Scientist: A tyrosine stands out from a helix at this site, one turn from a lysine. The target is a helix-turn-helix domain-containing protein from Lachnospiraceae, and the binder is an antibody Fv.

Target: MPQTSHPISSDQEHAVLTVLSVADVAEYLCVGKNRVYELLNTGKLKGFRIGVAWKISQVALEAYILDASKL

Starting design: VH: EVQLQQSGPELVQPGASVKISCKTSGYIFTDDAMHWVKQSHGKSLEWIGGILPNNGYTSYKQSFKDKATLTVDKSSSTAYMELNSLTSEDSAVYYCATEEMEYWGQGTLVTVSA VL: DILLTQSPAILSVSPGERVSFSCRASQSVSNELHWFQQRINGSPRLLIEYVSTLASGIPSRFSGSGSGTDFTLTINSVESEDIADYYCQQSLGEYWTFGSGTKLEIK

Predicted starting complex, target first:
Amino acid sequence: MPQTSHPISSDQEHAVLTVLSVADVAEYLCVGKNRVYELLNTGKLKGFRIGVAWKISQVALEAYILDASKL
Amino acid sequence: EVQLQQSGPELVQPGASVKISCKTSGYIFTDDAMHWVKQSHGKSLEWIGGILPNNGYTSYKQSFKDKATLTVDKSSSTAYMELNSLTSEDSAVYYCATEEMEYWGQGTLVTVSA
Amino acid sequence: DILLTQSPAILSVSPGERVSFSCRASQSVSNELHWFQQRINGSPRLLIEYVSTLASGIPSRFSGSGSGTDFTLTINSVESEDIADYYCQQSLGEYWTFGSGTKLEIK
């Protein structure tokens, strides 16, 4: 019954098109920014740095949501 | 409460170096980048650079790359900035600030004597 | 580097007046534009983050607006405690920059 729930080619084509700040992710998830920093620092949410600032791809955010939802 | 306590004022001679400290408390030091900012008298703020305390990675504004060196001591939750080859143009107040720049140190005045 | 141009350099207003501070970026900074207040002899204080979000403890008379390259900080009714310098700052690039500042004076 379980199957891949996301379009592989669509996700691959847009992997870097939308880049979010910590504040953007916090607003999207309806949590405080400190919670987003916790997720990034523990590795549960995958992010990357531009200089010393965290950035999060939309693909990484979607992957977090799918994993946290057990999908 | 988050606190950033900087070392006291420095009066130094041209050509010398100075190392400014920023001791932190009230948050997890290794989770956040630390930023450093320069303000010359009567002038705007200049971002110098930042450091990631967890792994020591640094990023500098190009004009400060050969002037400033950022380091941390994780065991004491303290960030440092060293300024080398000082000239009168380096006389300024220097601030440390947290990743979101919500919390700032009180500033450290560096005066380079003529 | 992304240049932030603030105008005017000095604003002089009477208590209770509405005042607006302008910040223009040399290229789009998306929503990564922030505002700071600095009172005489004080450290910078975060007022507004991400264009329009008030920082913790900032009075509601402060507001921010704009997008892309053109941003505005507004004080609805200026109070004497608002005498300060005001700076915009961008965090989009690897190298962060501040504007040149606008000094607010109260007549």
């Amino acid at each position: 019954m379980p199957q891949t729930s996301h379009p592989i080619s669509s996700d691959q084509e847009h992997a870097v098109l939308t880049v979010l700040s910590v504040a953007d992710v916090a607003e999207y998830l309806c949590v405080g920014k400190n919670r987003v920093y916790e997720l990034l620092n523990t590795g549960k949410l995958k992010g990357f740095r531009i200089g010393v600032a965290w950035k999060i791809s939309q693909v990484a955010l979607e992957a977090y949501i799918l994993d946290a939802s057990k999908l | 409460e988050v606190q950033l306590q900087q070392s006291g004022p420095e009066l130094v001679q041209p050509g010398a170096s100075v190392k400014i400290s920023c001791k932190t408390s009230g948050y997890i030091f290794t989770d956040d980048a630390m930023h450093w900012v320069k303000q010359s008298h009567g002038k705007s703020l200049e971002w110098i650079g930042g450091i990631l305390p967890n792994n020591g990675y640094t990023s500098y504004k190009q004009s400060f790359k050969d002037k400033a060196t950022l380091t941390v001591d994780k065991s004491s939750s303290t960030a440092y900035m060293e300024l080398n080859s000082l000239t009168s143009e380096d006389s300024a107040v220097y601030y440390c600030a947290t990743e979101e720049m919500e919390y700032w140190g009180q500033g450290t005045l560096v005066t380079v004597s003529a | 580097d992304i240049l932030l141009t603030q105008s005017p350099a000095i604003l002089s207003v009477s208590p209770g007046e509405r005042v607006s501070f302008s910040c223009r970026a040399s290229q789009s900074v998306s929503n990564e534009l922030h505002w700071f207040q600095q009172r005489i002899n004080g450290s910078p204080r975060l007022l507004i983050e991400y264009v329009s979000t008030l920082a913790s403890g900032i009075p509601s008379r402060f507001s921010g607006s704009g997008s892309g390259t053109d941003f505005t900080l507004t004080i609805n009714s200026v109070e004497s405690e608002d005498i300060a310098d005001y700076y915009c700052q961008q965090s989009l690039g690897e190298y962060w920059t501040f504007g040149s500042g606008t000094k607010l004076e109260i007549k």

Colleague: HC and LC mark the binder's heavy and light chains, each numbered sequentially. Every structure and every verdict on binding here is computed rather than measured.

Scientist: With the starting design as the reference, what does HC Leu52Ile in CDR-H2 do?

Colleague: Predicted binding is essentially unchanged. Isoleucine rests against target Arg49 and Val52 just as leucine does, so this patch seems to accept either branching pattern. Leucine stays.

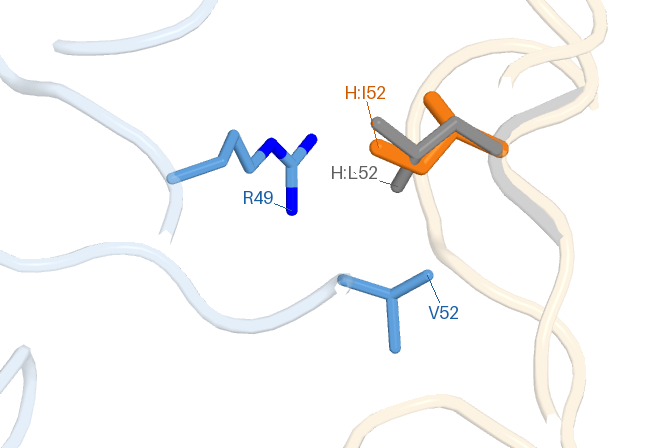
HC Leu52Ile beside target Arg49 and Val52, with the old side chain gray, the new one orange and target residues blue. Only one of the repeated predictions is pictured each time, with dashes for its possible hydrogen bonds; the text goes by what most predictions agree on, which may be fewer bonds.

Scientist: What about LC Asn31Arg in CDR-L1?

Colleague: The predicted effect is neutral. Asparagine hydrogen-bonds to target Asp24, while arginine forms salt bridges with Asp24 and Glu27. The cost of ordering and desolvating a long, charged side chain may cancel the attraction. The reference stands.

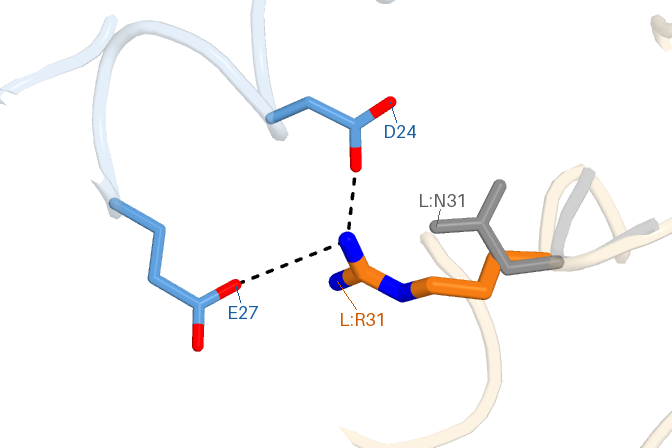
LC Asn31Arg with target Asp24 and Glu27.

Scientist: And HC Asp32Tyr in CDR-H1?

Colleague: This candidate is predicted to bind far more tightly and becomes the reference. Aspartate has no lasting contact with the target, whereas tyrosine hydrogen-bonds to target Asn34 and lies against Tyr37, the tyrosine you mention. A ring with a polar tip probably suits this helix by serving the aromatic and the amide together.

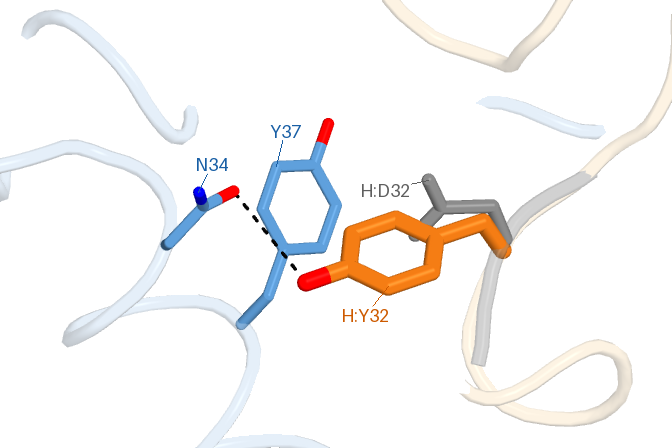
HC Asp32Tyr with target Asn34 and Tyr37.

Scientist: How does HC Asp31Glu fare, next door?

Colleague: It is predicted to bind about as well, and is not kept. Either acid leans on target Asn41 and makes a backbone hydrogen bond to it. The extra methylene finds no new partner.

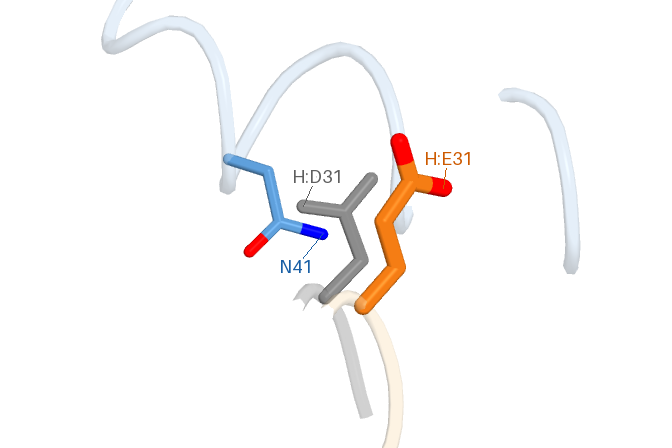
HC Asp31Glu with target Asn41.

Scientist: What happens with HC Glu100Trp + LC Asn31Leu?

Colleague: The predicted effect is strongly negative. In CDR-H3, tryptophan still touches target Lys33 and Tyr37, but loses glutamate's hydrogen bond to Tyr37 and its negative charge near the lysine. LC position 31 merely goes from grazing target Asp24 to grazing Glu27. I suspect the HC edit, though this candidate cannot separate the two.

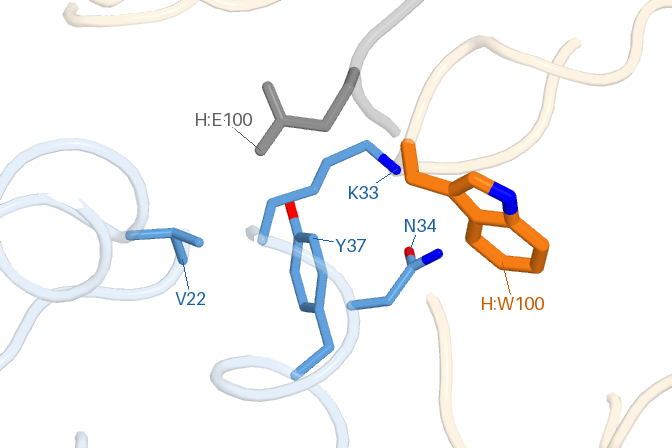
HC Glu100Trp with target Val22, Lys33, Asn34 and Tyr37.

Scientist: And LC Glu49Tyr, in the framework?

Colleague: It is predicted to bind more weakly. Glutamate forms a salt bridge with target Lys33, while tyrosine only brushes that lysine and Ala23. HC Glu102 picks up a bridge to Lys33, apparently without making up the loss, so the framework acid stays.

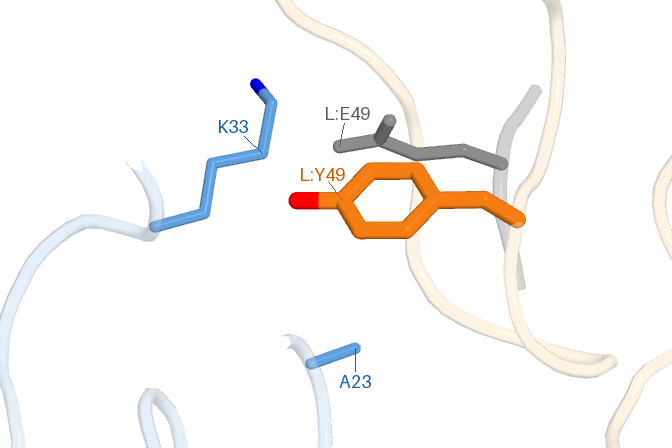
LC Glu49Tyr with target Ala23 and Lys33.

Scientist: What comes of HC Tyr32Asp + HC Glu100Arg?

Colleague: This candidate is predicted to bind far more weakly. Restoring aspartate gives up the tyrosine's contacts with target Asn34 and Tyr37. Arginine reaches both, but puts positive charge near target Lys33. Elsewhere the LC gains contacts with target Ser21, Lys33 and Tyr37, while the HC loses some with Tyr37, Asn41 and Val52. The reversal alone could explain the drop, so arginine's share is unclear.

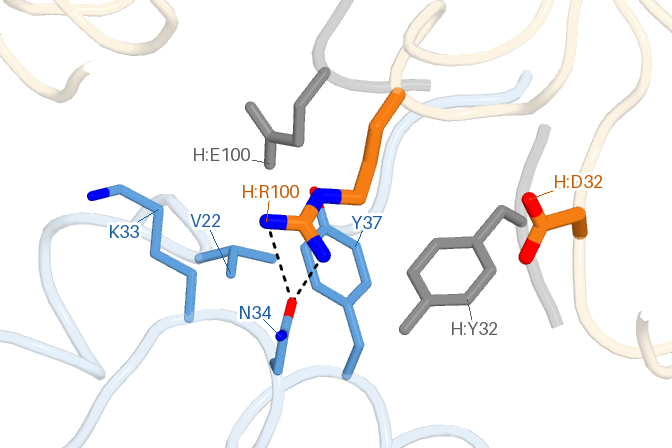
HC Tyr32Asp + HC Glu100Arg with target Val22, Lys33, Asn34 and Tyr37.

Scientist: And HC Tyr32Asp + HC Met101Lys?

Colleague: The predicted effect is large and negative. The candidate cannot be placed reliably on the target, so its contacts are unknown. It lacks the tyrosine that engages target Asn34 and Tyr37, a likely cost. The CDR-H3 methionine has no stable target contact to lose, and the lysine's contribution remains unresolved.

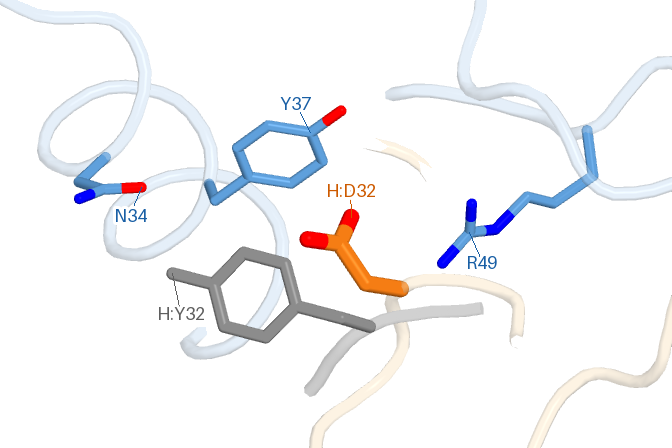
HC Tyr32Asp, laid onto the earlier design's pose, with target Asn34, Tyr37 and Arg49.

Scientist: What about HC Asp31Trp + LC Glu32Tyr?

Colleague: The predicted effect is positive, and both edits join HC Tyr32 in the reference. Tryptophan keeps the backbone hydrogen bond and contact with target Asn41, and its broad ring also covers Glu38. In CDR-L1, tyrosine trades a salt bridge with target Lys55 for contact with Ser21. Added aromatic surface may outweigh the lost charge pair, but neither edit can take the credit alone.

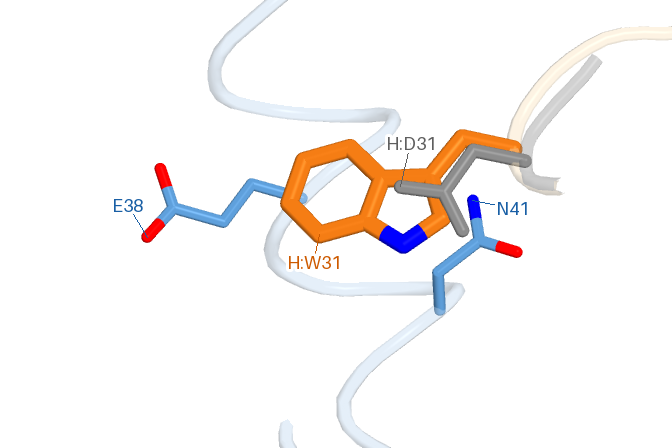
HC Asp31Trp with target Glu38 and Asn41.

Scientist: How does HC Leu52Ile do on this reference?

Colleague: Predicted binding again holds level. Both isomers meet target Arg49 and Val52, and although LC Tyr50 gains contact with target Ser21, it brings no evident benefit. Leucine remains.

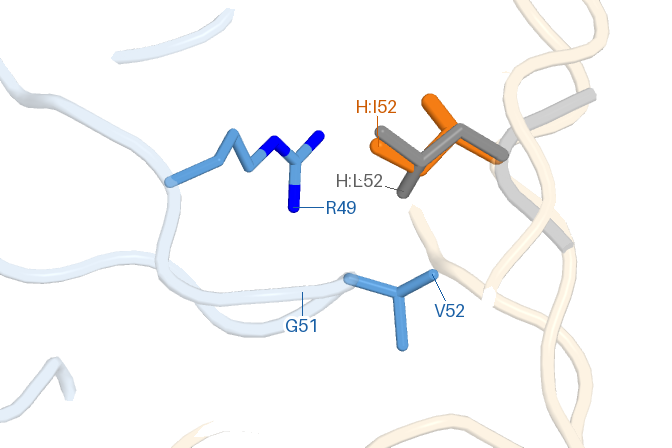
HC Leu52Ile with target Arg49, Gly51 and Val52.

Scientist: And HC Ala33Gln in CDR-H1?

Colleague: That candidate is predicted to bind much more weakly. Glutamine touches target Val52 as alanine does, but CDR-H3 suffers: HC Glu99 loses its salt bridge to target Arg49, and HC Glu100 no longer nestles against target Lys33 and Tyr37. The longer side chain probably crowds a tight space and displaces its neighbours.

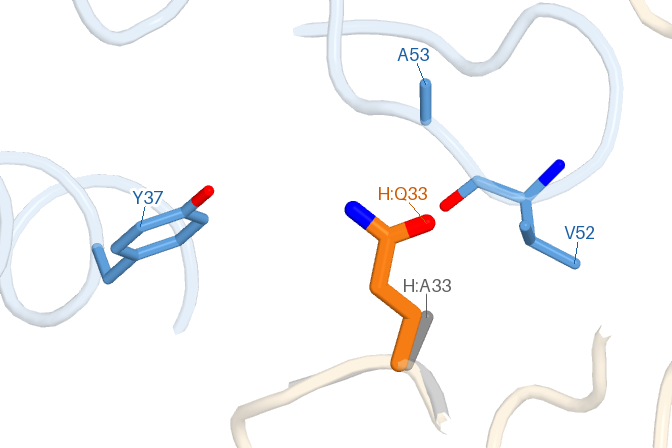
HC Ala33Gln with target Tyr37, Val52 and Ala53.

Scientist: What does HC Leu52Ile + LC Asn31Arg give?

Colleague: No appreciable change is predicted. Isoleucine preserves the contacts with target Arg49 and Val52. Arginine bridges to target Asp24, whereas asparagine has no settled partner in this reference. Edits that look neutral separately also look neutral together, and neither is kept.

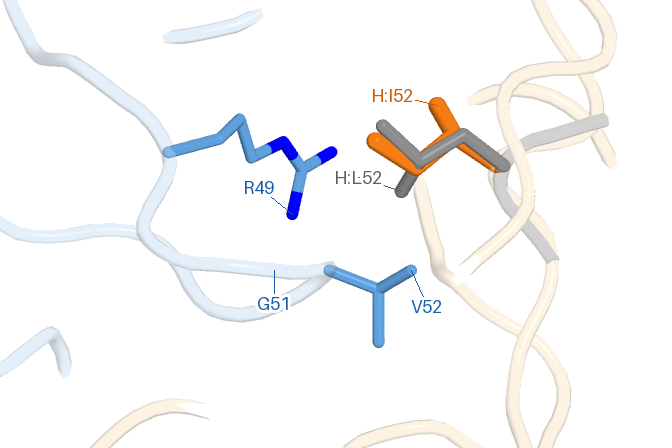
HC Leu52Ile near target Arg49, Gly51 and Val52.

Scientist: And LC Asn31Arg alone, on this reference?

Colleague: It is predicted to bind much the same. Salt bridges to target Asp24 and Glu27 appear where asparagine is unengaged, so the contacts alone do not explain the flat result.

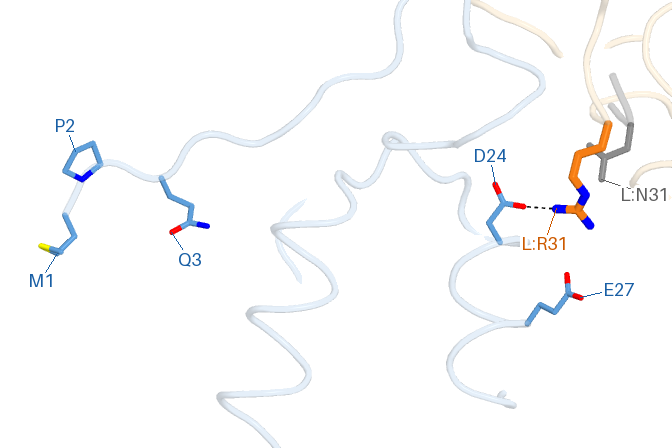
LC Asn31Arg with target Met1, Pro2, Gln3, Asp24 and Glu27.

Scientist: How about LC Asn31Arg + LC Val51Ala?

Colleague: The predicted effect is neutral, leaving the reference in place. Arginine again pairs with target Asp24 and Glu27, and LC Tyr32 gains a hydrogen bond to that aspartate. At LC position 51, in CDR-L2, neither valine nor alanine engages the target consistently.

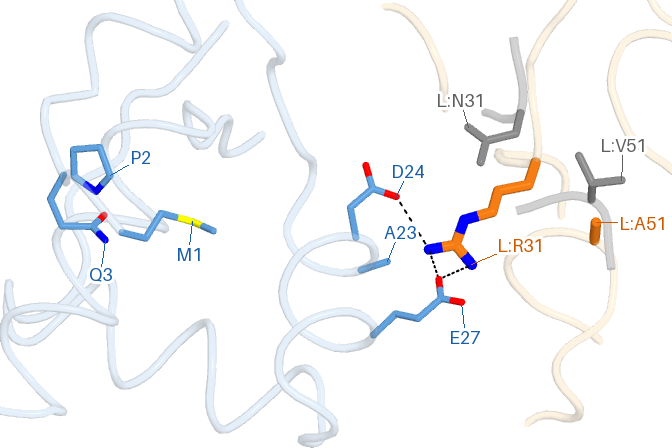
LC Asn31Arg + LC Val51Ala with target residues including Ala23, Asp24 and Glu27.

Scientist: What does LC Trp96Tyr in CDR-L3 do?

Colleague: It leaves predicted binding about where it is. Either ring only skims target Ala53, so there is probably little to gain or lose by this swap. Tryptophan stays.

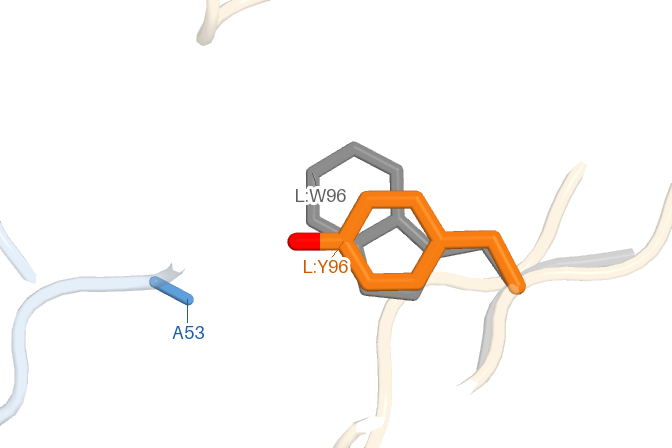
LC Trp96Tyr with target Ala53.

Scientist: And HC Tyr32Val?

Colleague: The predicted effect is sharply negative. Valine still touches target Tyr37, but cannot supply the hydrogen bond to Asn34, and HC Glu100 loses both its hydrogen bond and its packing with target Tyr37. New contacts do not compensate: HC Trp31 with target Tyr37, HC Glu99 with the backbone of target Trp54, and HC Glu102 with target Lys33. Taken with the aspartate result, this suggests the position needs tyrosine's reach, ring or hydroxyl, beyond simple hydrophobicity.

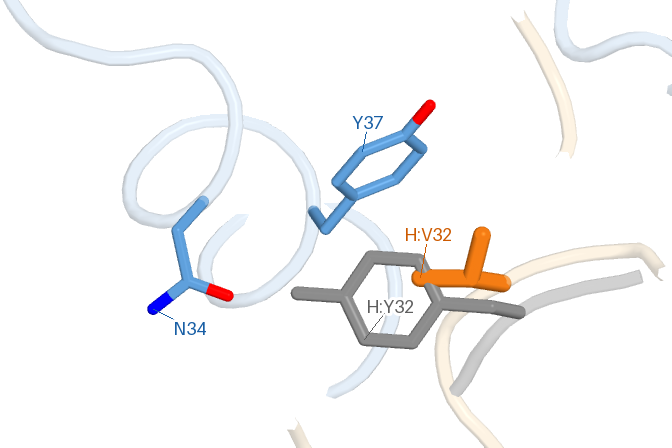
HC Tyr32Val with target Asn34 and Tyr37.

Scientist: Which design comes out best overall?

Colleague: The one carrying HC Asp31Trp + HC Asp32Tyr + LC Glu32Tyr. It is predicted to bind far more tightly than the start, and its interface is modelled with confidence.

Final design: VH: EVQLQQSGPELVQPGASVKISCKTSGYIFTWYAMHWVKQSHGKSLEWIGGILPNNGYTSYKQSFKDKATLTVDKSSSTAYMELNSLTSEDSAVYYCATEEMEYWGQGTLVTVSA VL: DILLTQSPAILSVSPGERVSFSCRASQSVSNYLHWFQQRINGSPRLLIEYVSTLASGIPSRFSGSGSGTDFTLTINSVESEDIADYYCQQSLGEYWTFGSGTKLEIK

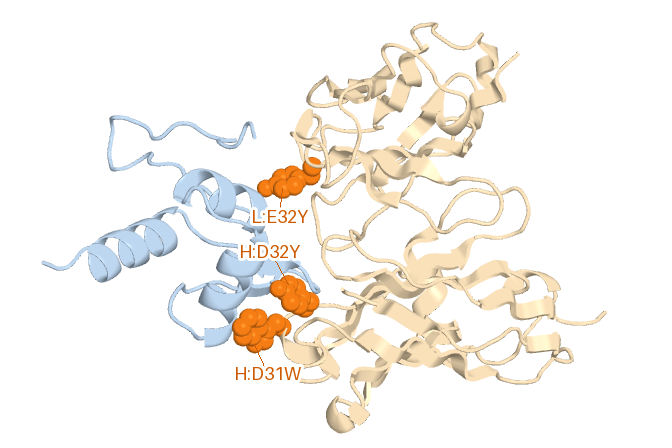
The final complex, with the target pale blue, the binder pale orange and side chains that differ from the start as orange spheres.

Scientist: So what does this target want from a binder?

Colleague: The predictions favor aromatic side chains along the helix bearing target Tyr37. The clearest case is tyrosine at HC position 32, which meets that ring and hydrogen-bonds to target Asn34. HC Trp31, over target Glu38 and Asn41, and LC Tyr32, against target Ser21, are favored as a pair.

They also favor keeping acids opposite target Lys33 and Arg49: LC Glu49 and HC Glu100 for the lysine, HC Glu99 for the arginine. Only LC Glu49 is tested alone, so the case for the others is less direct. Beside target Val52, they favor a small residue at HC position 33 and accept leucine or isoleucine at HC position 52.

The things to avoid are aspartate or valine at HC position 32, added bulk at HC position 33, and stripping the acids from around target Lys33. Extra salt bridges to target Asp24 and Glu27 are tolerated, but bring no predicted gain.